The target is a SWIM-type domain-containing protein, possibly just one domain of it. The site is a patch of strands and neighbouring loops that mixes nonpolar side chains with polar ones. Every structure and binding effect described here is computed, not measured.

Target sequence: MSKADSVDATTAPGTFDTRAVKALTEAMTVLDNALDHDLRDEEFVVVTPTGTYTVDAIAETCDCPDALHRGVRCKHQRRVDYARGAVPIPGWANREAIDPQLGQHLSASPRIATADGRTEVLE

The starting design, a helical minibinder of 83 residues: MSKKEFIKKVKEELKEILKEAKKEGLSKGKIERFRLIIGGVSKGLPLTEKEFKFLFSVLKIKGNPFYLKDYYKENKKYIKKLQ

Structure prediction before any mutation:
């Protein structure tokens, strides 16, 4: 079983980070302080099937093992950026492969790059 | 009934639906999404329109989910009050 490209959102250039692919395609729900009143404005909770993690979007931290042990920008941090539209989804991404939970439960919306160099809300 | 009791009944209904959908061959990705949505309902999160449509599509396997429909309607009104 290939771990890399079970989803066509990853017909990406070979340099596209696997964690970004996971951030777009894996089942995750992002919550902000509108629903979790204990969160600061820069904090988000990422709920996954295996655990719940807190991301600080300004400090650029996550309390997941990948971020803590490897010192890398993890799939949860990348998910928060895509979910709130801070980083646009690449225009070449297969929209049907994008996780339908992306952007649910947030007031902000995910954005996707268009051919003219602009972005649009991903519906 | 109380909000906690209502959520408990919705959760029980969703778990039963998931059990039957697994028997009918629901894919791993859909099972994971279903579990995320159950977890959210357990915490009292409202169902979004996309989430409700997804759950309703799985219901074609099992039947008429009485409590799920009521939960969606009541939470939709609650969300609008907060905004």

The binder's second helix lies against target A27, M28, V47 to P49, P100 and Q101. The following loop and third helix reach target L31, L35, Q101, Q104 and H105. Below, substituted residues are always the binder's, and the residues they touch are the target's.

The first design combines K8→E, R33→K and E51→K. K8 has no lasting contact, R33 packs against P100 and hydrogen-bonds to Q101, and E51 hydrogen-bonds to Q101 and H105. Per the model, the combination probably lowers affinity for the target. No reliable pose emerges, and the three effects cannot be separated here.

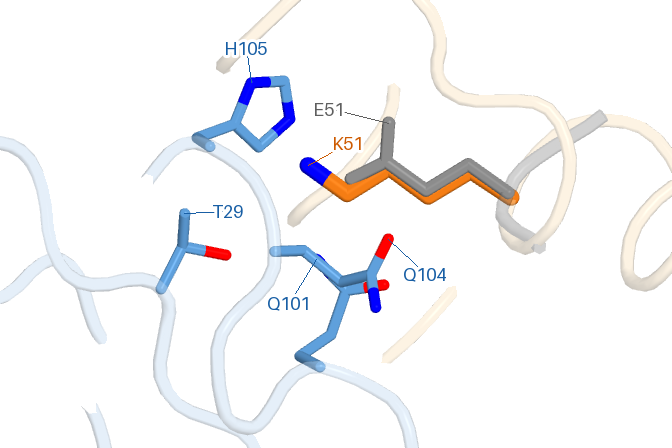
E51→K laid onto the earlier pose near target Q101, Q104 and H105, with the old side chain gray, the new one orange and target residues blue. Throughout, dashed lines are the polar contacts of just the one model drawn; the text counts only contacts that most of the models share.

G39→R puts a long side chain on the second helix, where glycine has no steady partner. The substitution is predicted to be roughly binding-neutral and is not kept. The arginine meets target P49 and hydrogen-bonds to target T52 and the backbone of target T48, while binder L36 gains target Q101. These contacts don't explain the lack of benefit.

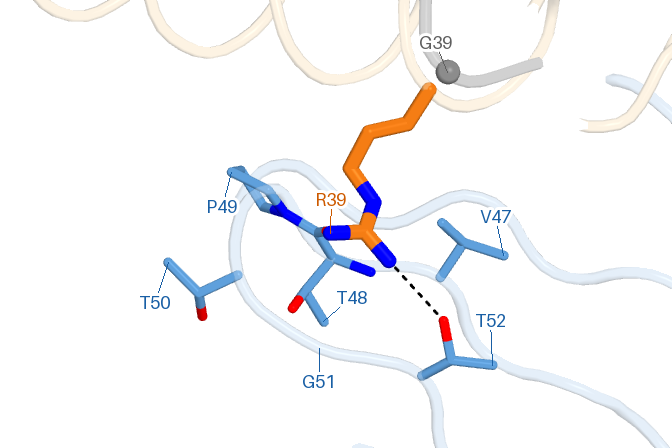
G39→R beside target V47 through T52.

R33→K alone changes the residue lying against P100 and Q101. In this variant, predicted binding is weaker than in the starting design, and the pose is uncertain. Lysine keeps the charge, so arginine's reach or its flat, hydrogen-bonding guanidinium group probably matters.

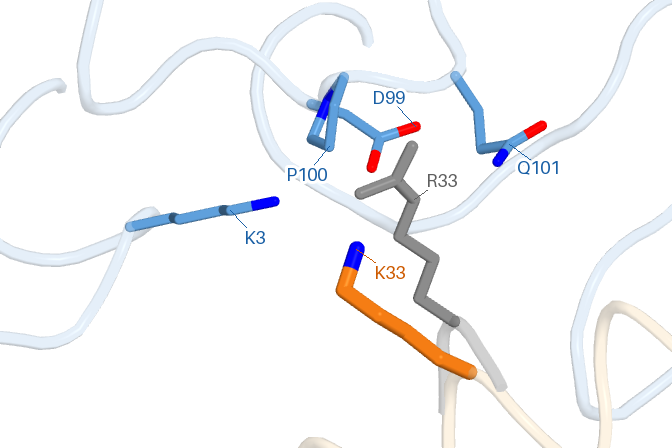
R33→K with target D99, P100 and Q101.

L36→M replaces a leucine nestled among target A27, M28, V47 and T48. Per the model, it probably lowers affinity. There is no dependable pose, but a branched leucine may fill this spot better than a flexible, linear methionine.

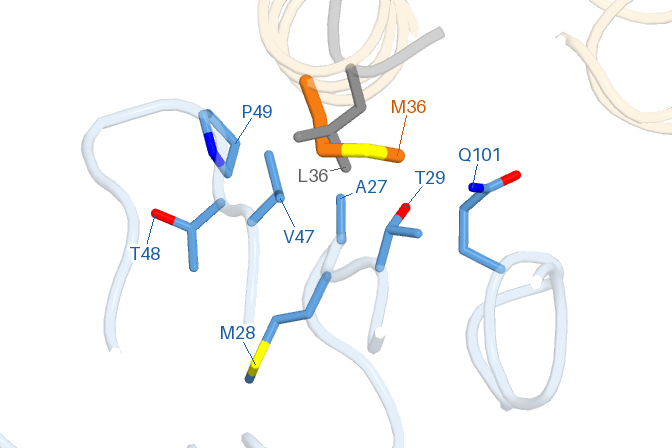
L36→M among target A27, M28, V47 and T48.

Next, R33→K comes with I37→E and D70→V. R33 engages P100 and Q101, I37 only grazes Q101, and D70, on the fourth helix, has no regular partner. Together they are predicted to hinder binding. The binder's placement is unclear, and the lysine, already unfavorable alone, could account for the loss.

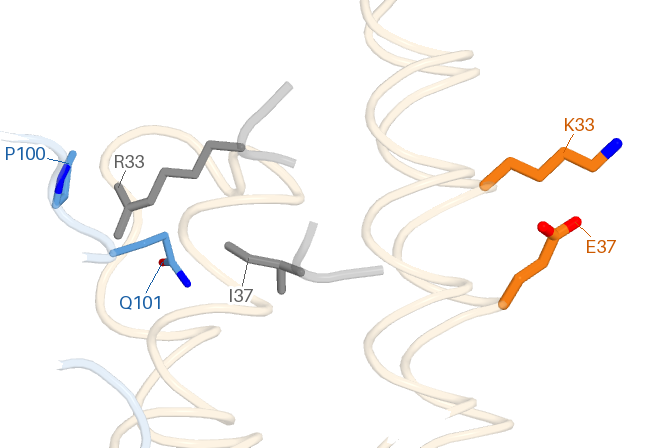
R33→K and I37→E laid onto the earlier pose near target P100 and Q101.

R33→V puts a short, nonpolar side chain at that same contact with P100 and Q101. Modelled binding is weaker than in the starting design, with no settled pose. Valine's side chain cannot hydrogen-bond to Q101 and suits helices less well, either of which may contribute.

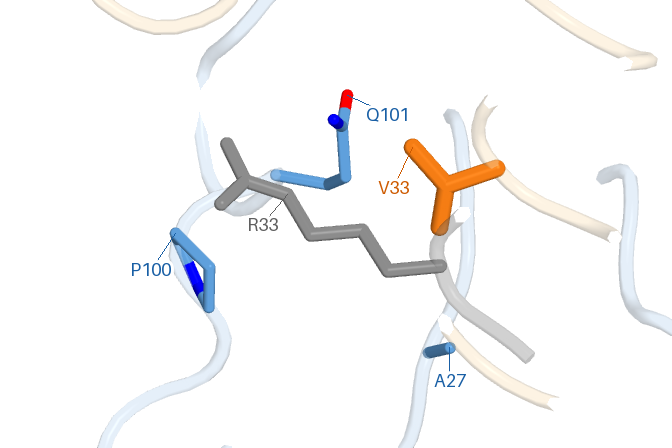
R33→V with target A27, P100 and Q101.

E32→K, G40→L and V58→L come together. E32 rests on P49, while G40 in the second helix and V58 in the third make no steady contact. Per the model, the set probably boosts affinity greatly, and it is carried forward as the best design so far. K32 still rests on P49, L40 now packs against V47, and L58 stays off the interface. Binder L36 gains target T29, and binder L45 loses target L31. The new nonpolar contact and a helix steadied by replacing glycine are plausible reasons, but no substitution can be credited alone.

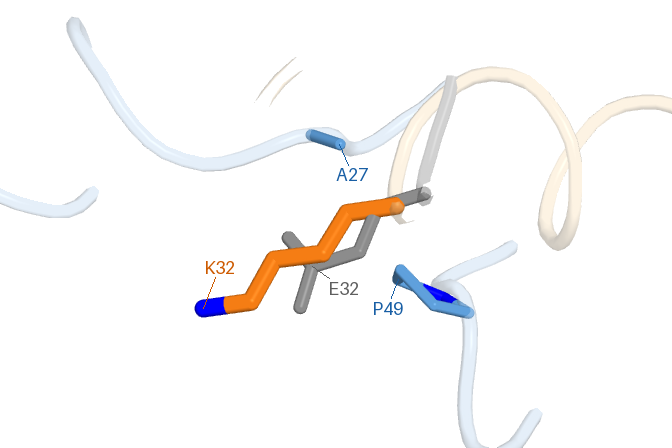
E32→K with target A27 and P49.

On this new background, Y78→S changes a fourth-helix tyrosine that lies against L35 and H105 and hydrogen-bonds to the histidine. The substitution is predicted to hinder binding. Serine keeps neither contact, probably because it is too short, although binder L45 regains target L31.

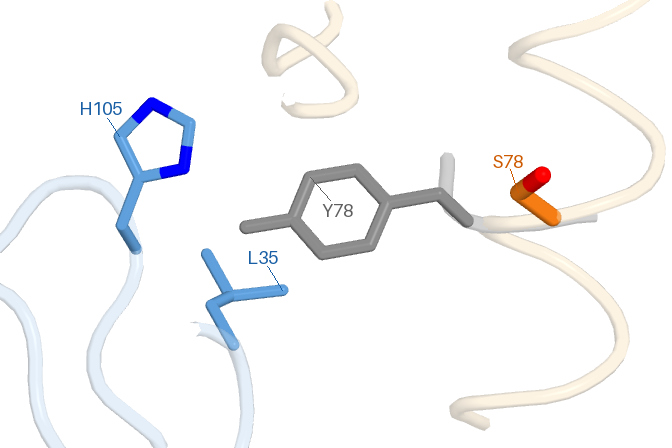
Y78→S with target L35 and H105.

The next design carries K43→S, P46→S and E51→S. K43 brushes T52, P46 sits against L35, and E51 hydrogen-bonds to Q101 and H105. Computed binding is far weaker than in the best design so far, and no pose is trustworthy. Losing the proline's packing or the glutamate's hydrogen bonds could each play a part.

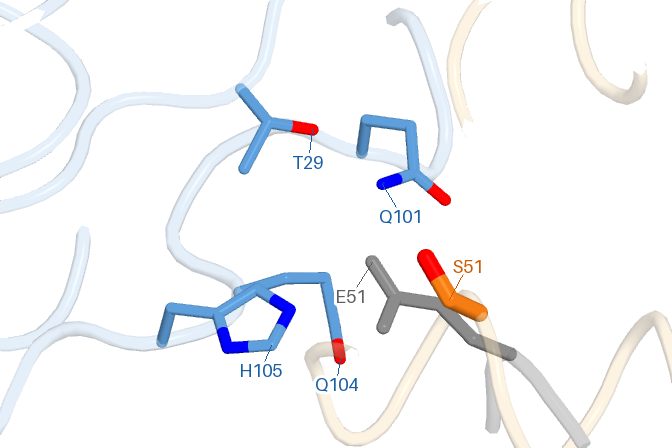
E51→S laid onto the earlier pose near target Q101, Q104 and H105.

P46→E changes only the loop proline that touches L35. Per the model, it probably lowers affinity sharply. The glutamate leaves L35 and merely skims H105. Binder L36 loses target P49, while binder L40 and L45 pick up target T29 and L31, respectively. Proline likely both shapes the loop and offers a nonpolar surface that a flexible, charged residue cannot.

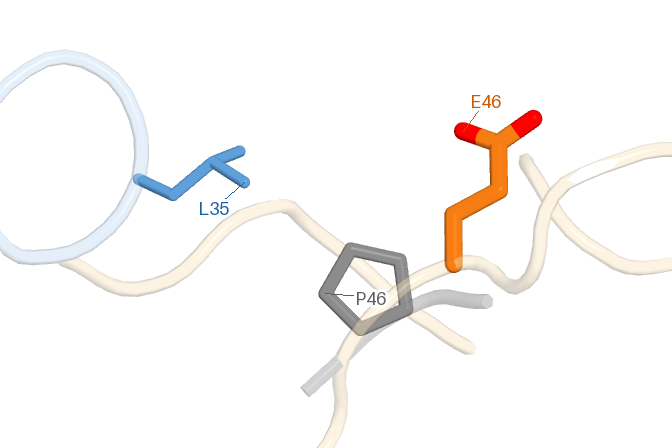
P46→E beside target L35.

E51→K alone reverses the charge of the third-helix residue bridging Q101 and H105. It is predicted to hinder binding severely, and the pose is unresolved. A carboxylate can accept hydrogen bonds from both partners whereas lysine's side chain only donates, which may explain the cost.

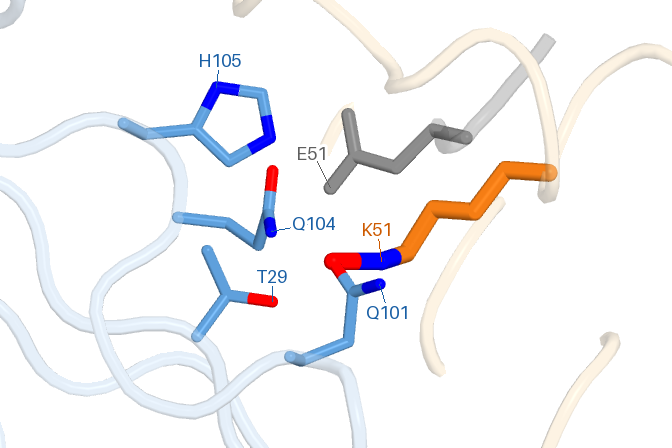
E51→K with target T29, Q101, Q104 and H105.

Then come L36→G, K50→Q and E51→H. L36 now contacts target A27 to T29 and V47 to P49, K50 leans on Q104, and E51 holds Q101 and H105. In this variant, predicted binding is much weaker than in the best design so far. No clear pose results; removing the leucine's broad packing is a likely cause, though it is not isolated.

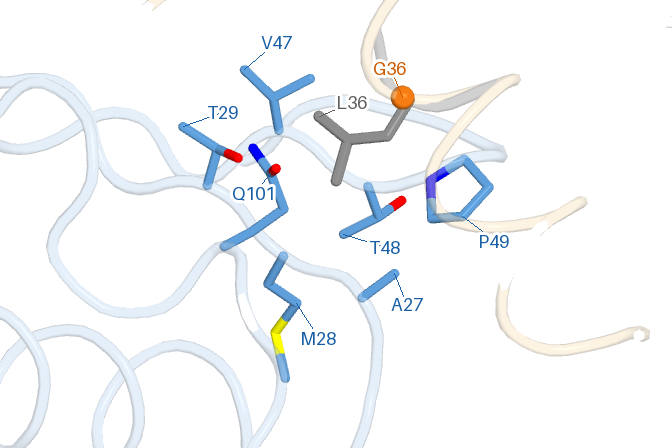
L36→G laid onto the earlier pose among target A27 to T29 and V47 to P49.

K32→L, R33→Y and L36→G all fall on the second helix, where K32 touches P49, R33 meets P100 and Q101, and L36 sits between the stretches around M28 and V47. Per the model, they probably cut affinity substantially. The binder cannot be placed reliably, perhaps because two neighbouring anchors, at 33 and 36, change at once.

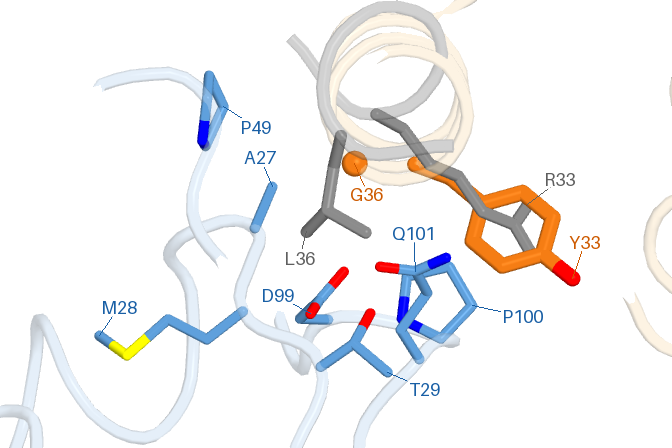
L36→G and R33→Y with target A27, M28, P49, P100 and Q101.

L40→R swaps the leucine against V47 for a charged residue. This is predicted to hinder binding greatly. The pose is indeterminate, but burying a charge against a valine would be expected to cost energy.

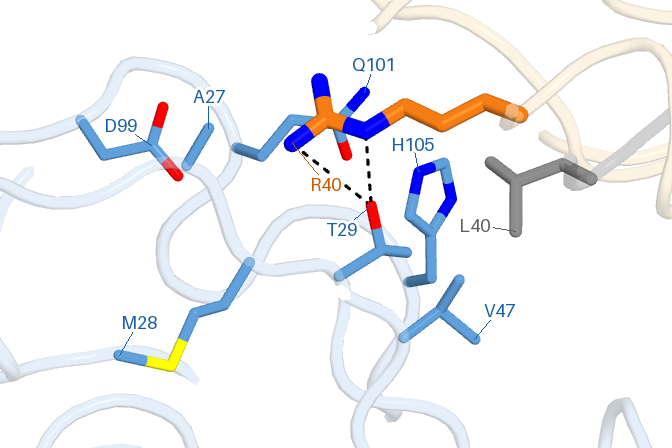
L40→R with target T29, V47, Q101 and H105.

R33→G removes the side chain that meets P100 and Q101. Modelled binding is far weaker than in the best design so far, with no convincing pose. Glycine presumably gives up both packing and hydrogen bond, and may loosen the helix.

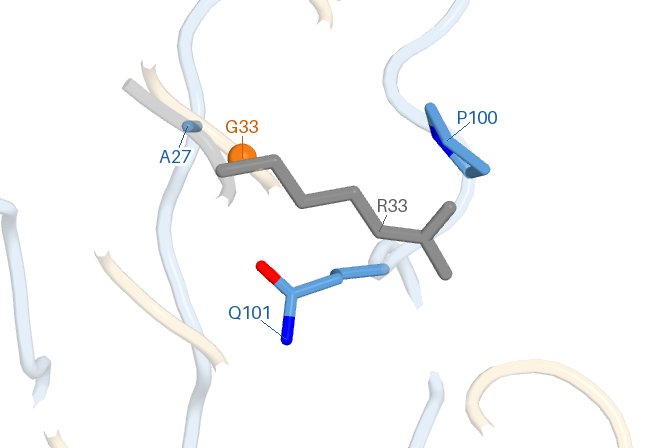
R33→G with target A27, P100 and Q101.

L36→M is next combined with K43→E and L47→K. L36 is packed around M28 and V47, while K43 and the loop residue L47 only graze T52 and H105, respectively. Per the model, the trio probably lowers affinity a great deal. The contacts cannot be read with confidence; methionine was unfavorable alone earlier, and the share of the two charge changes is unknown.

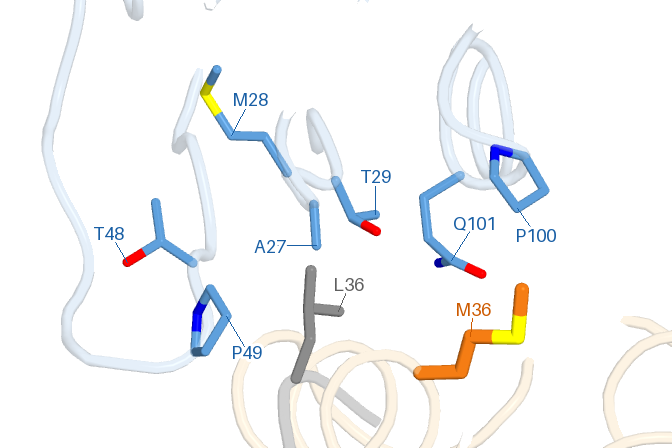
L36→M laid onto the earlier pose near target A27, M28, T29, T48 and P49.

Another design joins R33→M, L40→M and T48→K. R33 contacts P100 and Q101, L40 contacts V47, and the binder's own T48, in the loop, hydrogen-bonds to Q104 and touches H105. The set is predicted to hinder binding strongly. It yields no firm pose, and any of the three altered contacts could be responsible.

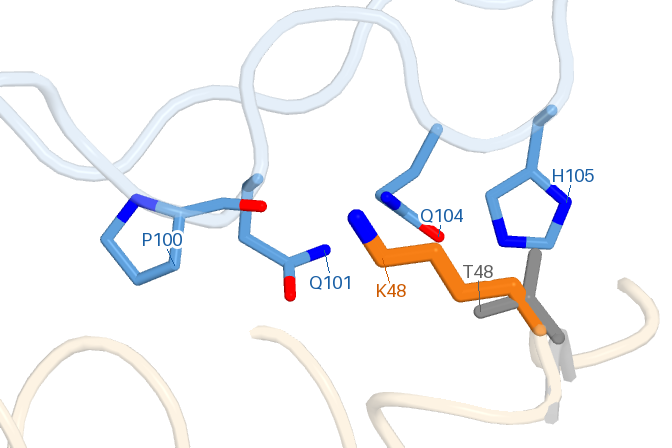
Binder T48→K laid onto the earlier pose near target Q101, Q104 and H105.

G39→R is now made alongside K32, L40 and L58, at a glycine that still has no steady contact. Predicted binding is stronger than in the best design so far, and the substitution is kept. The arginine lies along target V47, T50 and G51 and hydrogen-bonds to the backbone of target T48, P49 and T50. Guanidinium suits a cluster of backbone carbonyls, and since the same change was about neutral earlier, the intervening substitutions may seat it better.

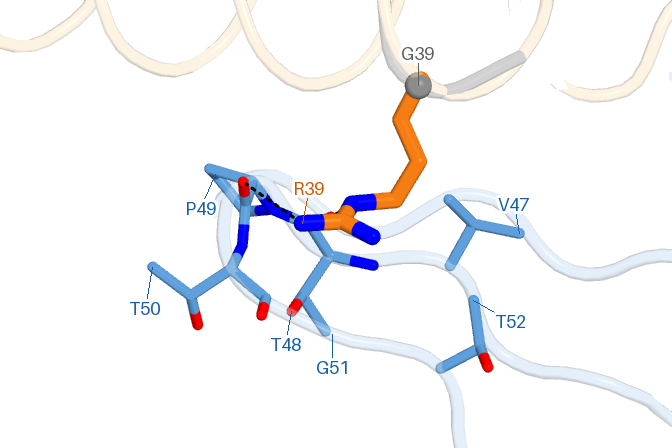
G39→R with target V47, T48, P49, T50 and G51.

That design is the best overall. It carries E32→K, G39→R, G40→L and V58→L, has a confidently modelled interface, and is predicted to bind far better than the start.

Final sequence: MSKKEFIKKVKEELKEILKEAKKEGLSKGKIKRFRLIIRLVSKGLPLTEKEFKFLFSLLKIKGNPFYLKDYYKENKKYIKKLQ

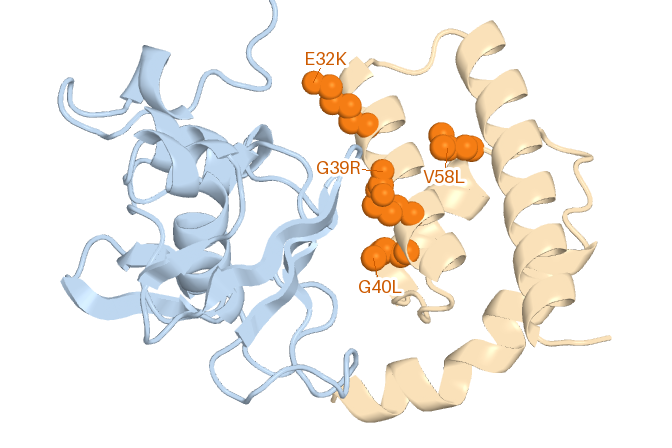
The whole final complex, with the target pale blue, the binder pale orange and the side chains that differ from the start as orange spheres.

For this target, the predictions favor a second helix with leucines at binder positions 36 and 40, covering the surface around target M28 and V47. They favor arginine at 33 for target P100 and Q101, and at 39 for the backbone around target P49, though the latter helps only with K32, L40 and L58 in place. Beyond that helix, they favor proline at 46 against target L35, a hydrogen-bond-accepting glutamate at 51 for target Q101 and H105, and tyrosine at 78 spanning target L35 and H105. Binder T48 and K50 meet target Q104, but neither is tested alone. The predictions disfavor methionine at 36, lysine or small residues at 33, a positive charge at 40 or 51, glutamate at 46 and a short side chain at 78.